# Designing a helical minibinder against EngB

This site on the probable bacterial GTP-binding protein EngB mixes nonpolar side chains with acidic and basic ones, across helices and their adjoining loops. The chemical problem is to cover the greasy surface without stripping water from charges that then have no partner. Every structure and binding outcome here is a computed prediction, with no measured affinity behind it.

Target sequence: MKITSAEFCKSAFESAHWPVDGRPEIAFLGRSNVGKSSLLNSLLHRKGLARTSNTPGRTQSISFFLINDSFYFVDLPGYGFAKVSKTMRSDWGKMAEDYLSQREQLALSIQLVDSRHKPSQLDLQLHEWLEFNQKAYLVVATKSDKLSSNELTKQMRVIDSVMPESRVISYSSQTGKGRDAVWSAIAKALS

Starting binder: DEEDIEEIKEALLERLRVLMSFLSDLMAGFGEAEDEEEREEAMEFIRRAIKRIKRAYRALEALQ

Here is the predicted structure of the unmutated complex.
Amino acid sequence: MKITSAEFCKSAFESAHWPVDGRPEIAFLGRSNVGKSSLLNSLLHRKGLARTSNTPGRTQSISFFLINDSFYFVDLPGYGFAKVSKTMRSDWGKMAEDYLSQREQLALSIQLVDSRHKPSQLDLQLHEWLEFNQKAYLVVATKSDKLSSNELTKQMRVIDSVMPESRVISYSSQTGKGRDAVWSAIAKALS
Amino acid sequence: DEEDIEEIKEALLERLRVLMSFLSDLMAGFGEAEDEEEREEAMEFIRRAIKRIKRAYRALEALQ
């Protein structure tokens, strides 16, 4: 995918703030510090477009970035799912849970996991929720450059064993490895 | 290798815990179903959860 423009569009604090233009959306999900902002900037070849909030106590929001004037990247706050029932209970704000469950424009959810660690209970809860609700999703294992080749192979085996229904792509924002594979999946979801 | 196998066992046990929690929630929701269509949907979700639990358990068993 050739990126001709990438711009911050808005932050949403309630569902009334979500764009109403009908453009398809690609959502990015993951725990805090999984490398989500770095991955977003790497995918877009931009610096500092997506930022991690450093302000304690700030209200969580959903950020929309307009790409090629045609679709959105959607940056959800870091999660803490407690359960995967019909009524989700989590450390997330209600708006983030409502977005993921209700948003018709959501074409693909990209779940980020840290390749240096086995998937956490929260990562597994989100994975099972995506499967249960039949969402279109992809798993991306971030920070793969921090591991040796042998270590990465071992960690990908662990991830594959507990997420057998999903494709898992290893990604490095430092080297750009995995970028074409992620964009290929995004392009397929948009077509 | 034994270290890799132990790590996979631990990951599968955690996945089983998550799947068991899903099944418990689905069974509670089945008891709240108000019509046949809701009941059939709940049963399909329960069936899928049980299938995933069986698969995860067999994967764990194969590592013994």

The binder has 64 residues, and all residues numbered above 100 belong to the target. Each variant is built on, and compared with, the current lead. At first this is the starting design, which has no reliably modelled position on EngB.

## 1. E14A

With E14A, the binder is predicted to hold the target about as well as the current lead does. The substitution removes a negative charge from helix 1, but neither design docks convincingly, so there are no contacts to interpret. The starting design stays.

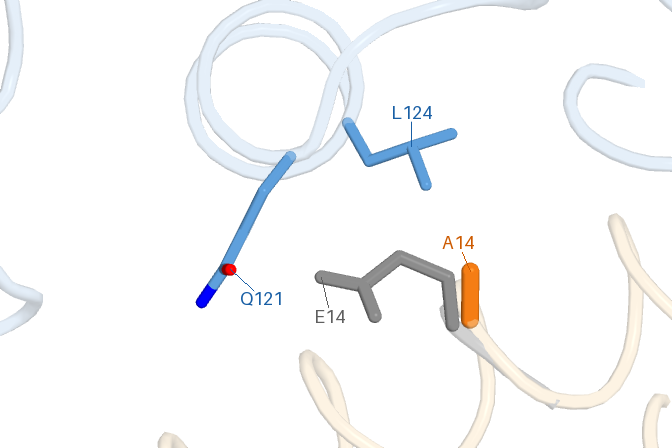
E14A beside target Gln121 and Leu124, with the old side chain in gray, the new one in orange and target residues in blue. In every panel, a dashed line is a polar contact in that particular model; the text counts only contacts that most of the models share.

## 2. E14K/R15Y

Predicted affinity after E14K/R15Y stands below that of the current lead. One helix 1 charge is reversed and its neighbour becomes aromatic. With the binding mode still uncertain, contacts cannot explain the decline, and both substitutions are dropped.

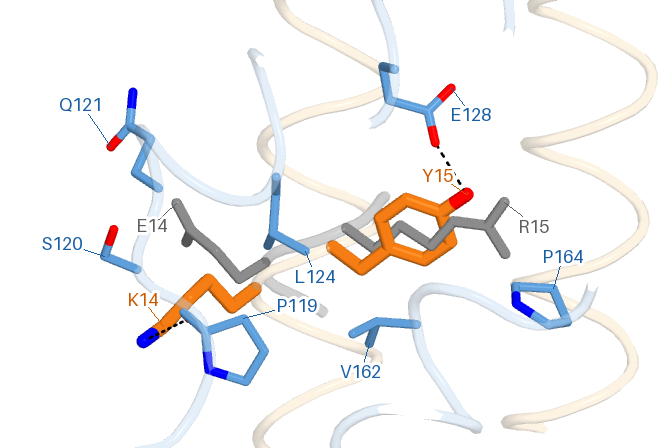
E14K/R15Y near target Gln121, Leu124, Glu128 and Val162.

## 3. F45L/R52K

When introduced into this binder, F45L/R52K improves predicted binding. A well-defined complex appears, with both new helix 2 residues resting against target Phe132. Binder Lys52 also forms salt bridges with target Glu131 and Glu165. Lysine plausibly suits this spot because its carbon chain can cover a ring while its amine reaches acids, although the credit cannot be divided between the substitutions. This variant becomes the current lead.

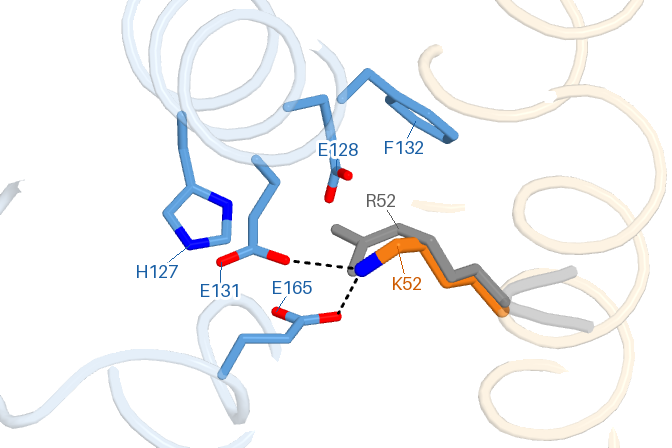
R52K with target Glu128, Glu131, Phe132 and Glu165.

## 4. R15L

The R15L variant is predicted to bind far more loosely. In the current lead, Arg15 on helix 1 forms salt bridges with target Glu128 and Glu165, hydrogen-bonds to the backbone of Val162, and lies against Val162 and Pro164. Leucine can supply nonpolar surface but none of the polar interactions, which probably explains why the binder no longer finds a dependable position. Arg15 stays.

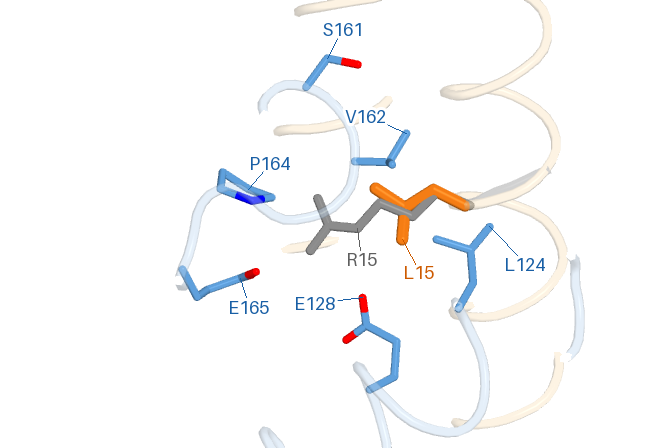
R15L superimposed on the earlier design's pose, near target Glu128, Val162, Pro164 and Glu165.

## 5. D4L/I8L/R15F

Computed affinity after D4L/I8L/R15F falls far below that of the current lead. Beforehand, binder Asp4 pairs with target Lys154 and Arg157, Ile8 touches target Val158, and Arg15 holds its polar network. Afterwards the complex is too uncertain to read. Given R15L, losing the arginine is the likeliest cause, but the three helix 1 changes are not separated here. None is kept.

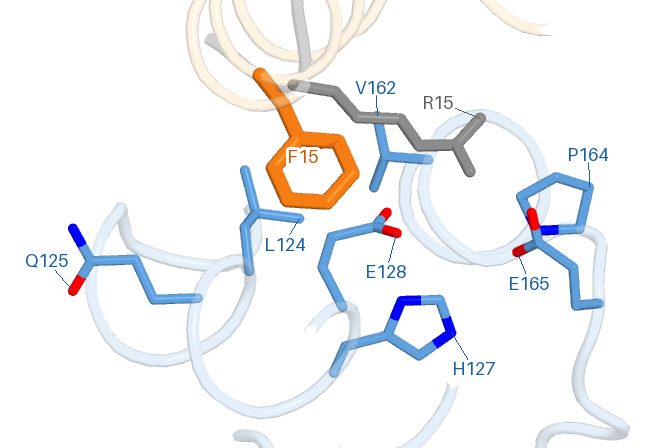
R15F overlaid on the earlier design's pose, with target Leu124, Glu128, Val162 and Glu165.

## 6. L26F

Introducing L26F greatly improves modelled binding. Leu26 on helix 1 only grazes target Phe132, whereas phenylalanine settles against it, suggesting that the larger ring closes a gap. Elsewhere, binder Phe22 gains contact with target Gln125, while Asp4 loses its salt bridge to target Arg157. Phe26 is carried forward.

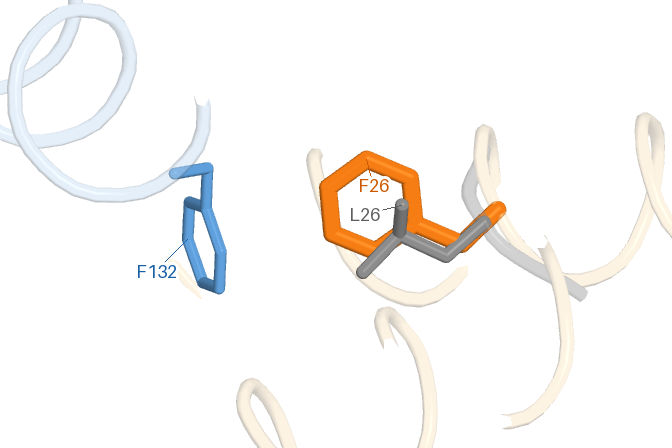
L26F next to target Phe132.

## 7. E7M/I8Q/E14V

With E7M/I8Q/E14V, the binder is expected to grip the target more tightly. Helix 1 positions 7 and 8 touch target Val158 both before and after. Val14 keeps the contact that Glu14 makes with target Leu124 and adds Gln121, and binder Asp1 gains a salt bridge to target Lys154. Replacing acids that lie against nonpolar side chains may reduce the cost of shedding water, though no single substitution can be credited. All three enter the current lead.

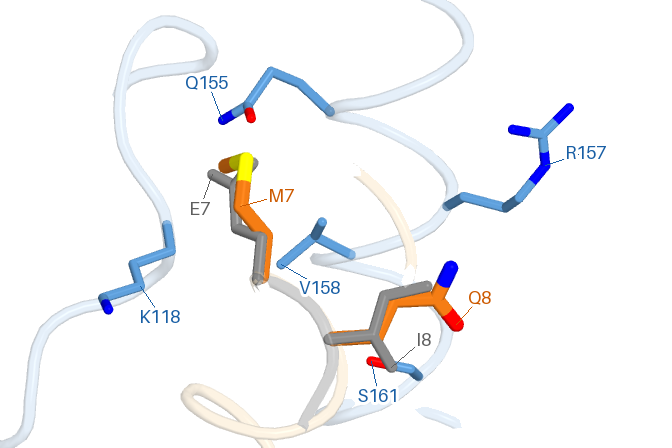
E7M/I8Q near target Gln155, Arg157, Val158 and Ser161.

## 8. E41K

Predicted affinity after E41K stands above that of the current lead. Neither side chain at this helix 2 position makes a lasting contact with EngB, so contacts do not explain the gain. The charge reversal might act at a distance on the target's acids, or within the binder itself. Lys41 is kept.

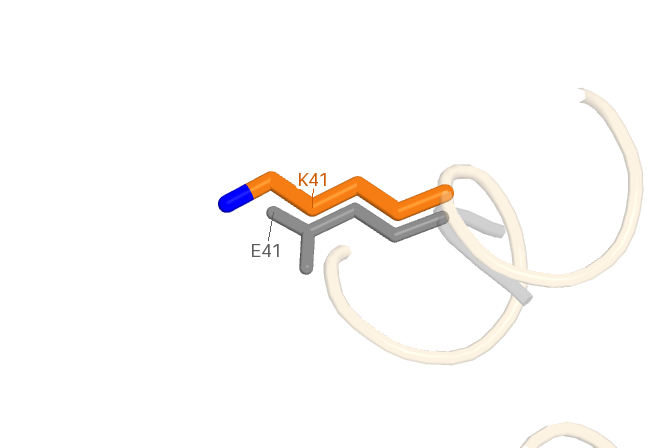
E41K, with no target residue close enough to be drawn.

## 9. R48K

Placed in this binder, R48K has little effect on predicted binding. Arg48 on helix 2 hydrogen-bonds to the backbone of target Glu131 and Phe132 and leans on Phe132. Lysine retains only the packing, while binder Lys52 gains a salt bridge to target Glu128, which may offset the loss. The current lead keeps Arg48.

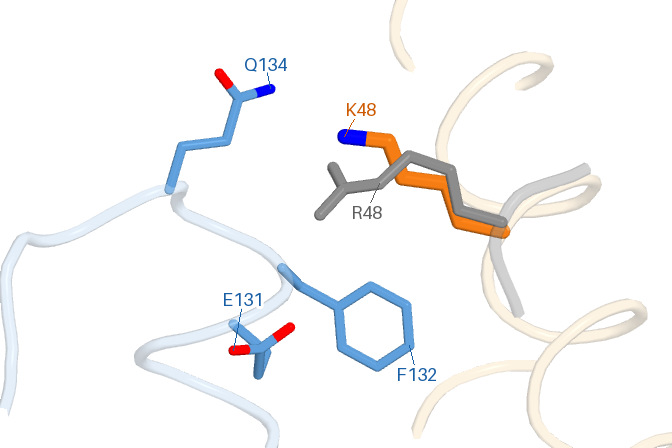
R48K beside target Glu131, Phe132 and Gln134.

## 10. D4L/M20K

The D4L/M20K variant is computed to bind more tightly. In the current lead, Asp4 touches target Lys154 and again has a salt bridge to Arg157. Leu4 lies against both, presumably along the hydrocarbon parts of their side chains, while binder Gln8 loses a contact with Arg157. Position 20, also on helix 1, has no persistent target partner as either residue.

Either substitution could account for the gain, and both are kept. The result also suggests that D4L is not the main liability in variant 5.

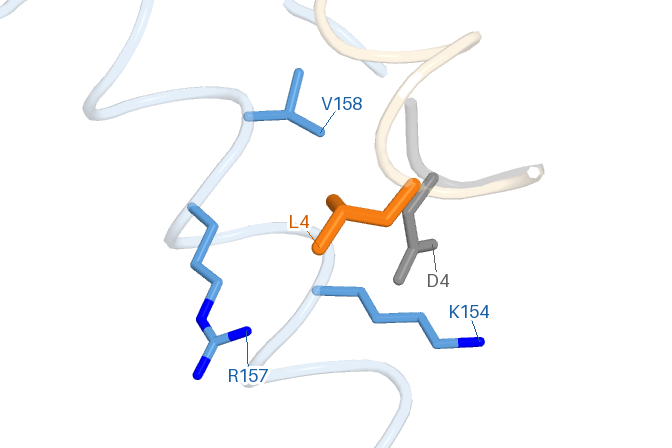
D4L with target Lys154, Arg157 and Val158.

## 11. D1S

Modelled affinity after D1S is about level with that of the current lead. Asp1, in the binder's terminal loop, forms a salt bridge with target Lys154, which serine merely brushes. An ion pair at a chain end is often mobile and well hydrated, and this one appears to contribute little. D1S is not adopted.

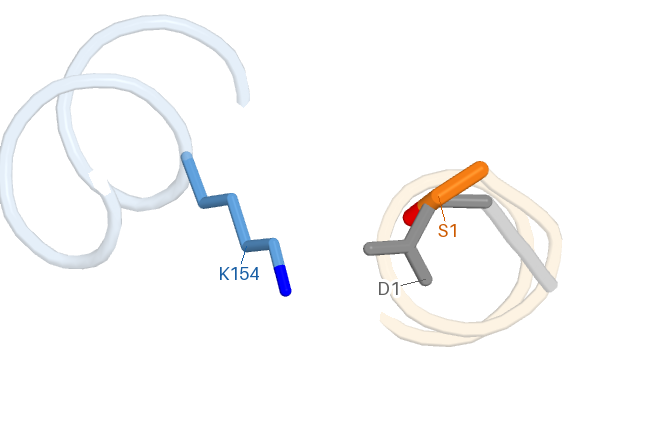
D1S next to target Lys154.

## 12. R15F

When introduced alone, R15F severely impairs predicted binding. Phenylalanine cannot reproduce the salt bridges from Arg15 to target Glu128 and Glu165, or its hydrogen bond to the Val162 backbone, and no reliable complex emerges. Since leucine fares similarly, nonpolar bulk seems unable to replace this network. The arginine remains.

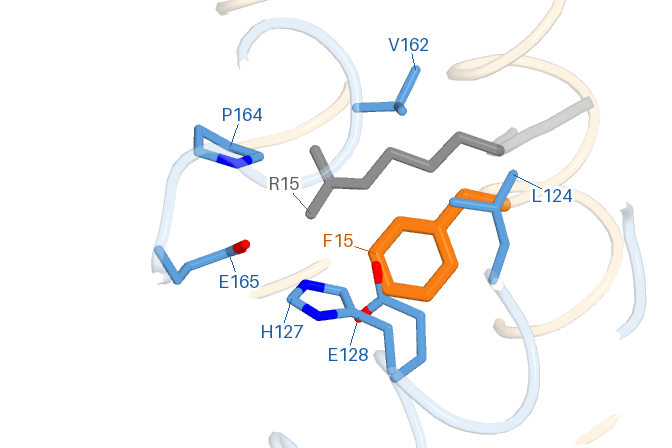
R15F placed on the earlier design's pose, among target Glu128, Val162, Pro164 and Glu165.

## 13. E10Q/V18S/R48H

With E10Q/V18S/R48H, the binder is predicted to hold the target much more loosely. On helix 1, Gln10 gives up the salt bridge that Glu10 makes with target Lys118. Val18 covers target Leu124, Gln125 and Glu128, whereas the smaller, polar serine reaches only Glu128. On helix 2, His48 loses the arginine's backbone hydrogen bonds and Phe132 packing, and just skims target Gln134.

Other contacts rearrange: binder Asp1 leaves target Lys154, Leu4 trades Lys154 and Arg157 for Val158, Gln8 meets Ser161, and Ala11 meets Leu124. The damage may be shared among the substitutions, and all are discarded.

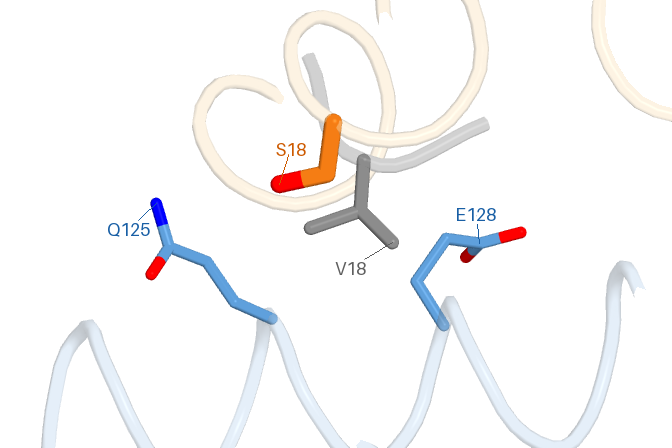
V18S near target Gln125 and Glu128, with the old binder superimposed on the new pose.

## 14. L4V/L19F

Expected affinity after L4V/L19F lies far below that of the current lead. The shorter Val4 still touches target Lys154 but loses Arg157. Further along helix 1, Leu19 contacts target Glu128 and Phe132, while Phe19 keeps only Glu128, perhaps because its rigid ring fits poorly. New contacts from binder Ala11 to target Val162 and from Lys52 to Glu128 apparently do not compensate. Either substitution could be responsible, and both leucines stay.

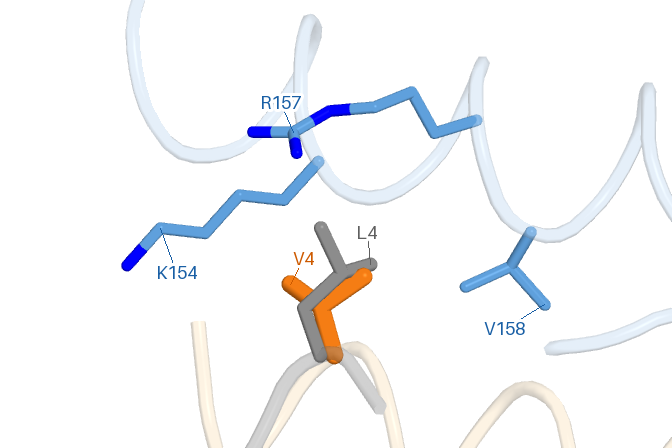
L4V beside target Lys154, Arg157 and Val158.

## 15. L19E/R48M/K52G

Introducing L19E/R48M/K52G greatly weakens predicted binding. Binder Glu19 loses target Phe132 and puts a negative charge beside target Glu128. Met48 still touches Phe132 but cannot make the arginine's hydrogen bonds, and Gly52 forfeits both the ring contact and the salt bridges to target Glu131 and Glu165. The binder shifts, and its Arg15 loses target Pro164 and Glu165. Repulsion and missing polar partners probably act together, and the current lead is unchanged.

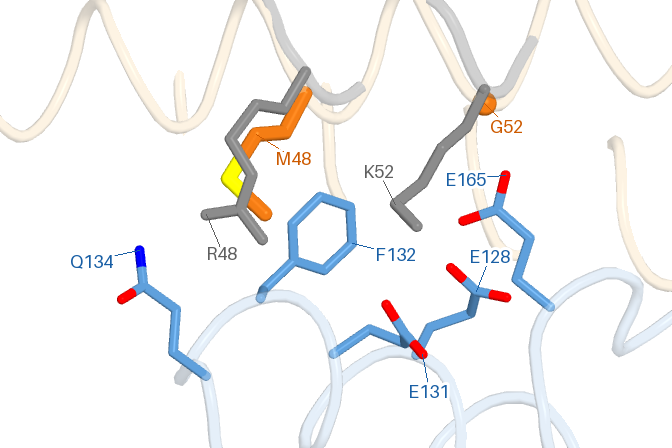
R48M/K52G with target Glu128, Glu131, Phe132 and Glu165.

## The resulting design

The best design is variant 10, which carries D4L/E7M/I8Q/E14V/M20K/L26F/E41K/F45L/R52K. It is predicted to bind far better than the starting design, through a confidently modelled interface.

Final binder: DEELIEMQKEALLVRLRVLKSFLSDFMAGFGEAEDEEEREKAMELIRRAIKKIKRAYRALEALQ

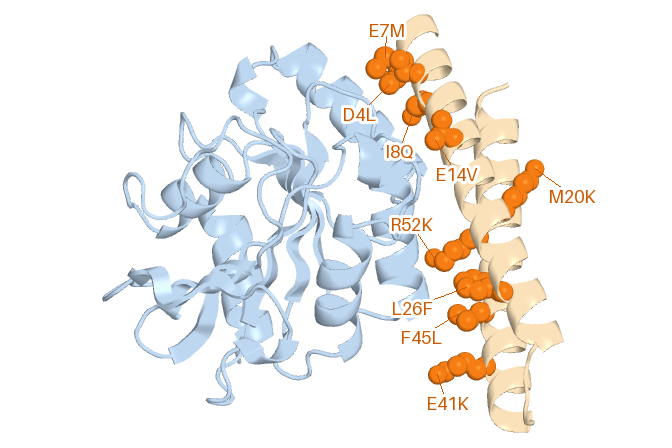
The whole final complex, with the target in pale blue, the binder in pale orange and side chains that differ from the start as orange spheres.

## What EngB wants from a binder

The predictions most clearly favor arginine at binder position 15, where it joins target Glu128, Glu165 and the Val162 backbone. They also favor close packing around target Phe132, with phenylalanine much preferred to leucine at binder position 26. Binder Leu19, Phe22, Leu45 and Ala49 complete this cluster. Long basic side chains suit its rim: arginine or lysine at 48, and Lys52 and the untested Arg55 facing the target's acids.

Along helix 1, the favored designs use nonpolar Leu4, Met7, Val14 and Val18, and pair Glu10 with target Lys118, though this evidence comes from combined substitutions. Lysine is preferred to glutamate at 41 despite having no steady contact, while the Asp1 salt bridge looks dispensable.

The predictions argue against leucine or aromatic residues at binder position 15. Less certainly, because these changes are only tested in combination, they discourage an acid or a bulky ring at 19, a small polar residue at 18, and removing the basic side chains at 48 and 52.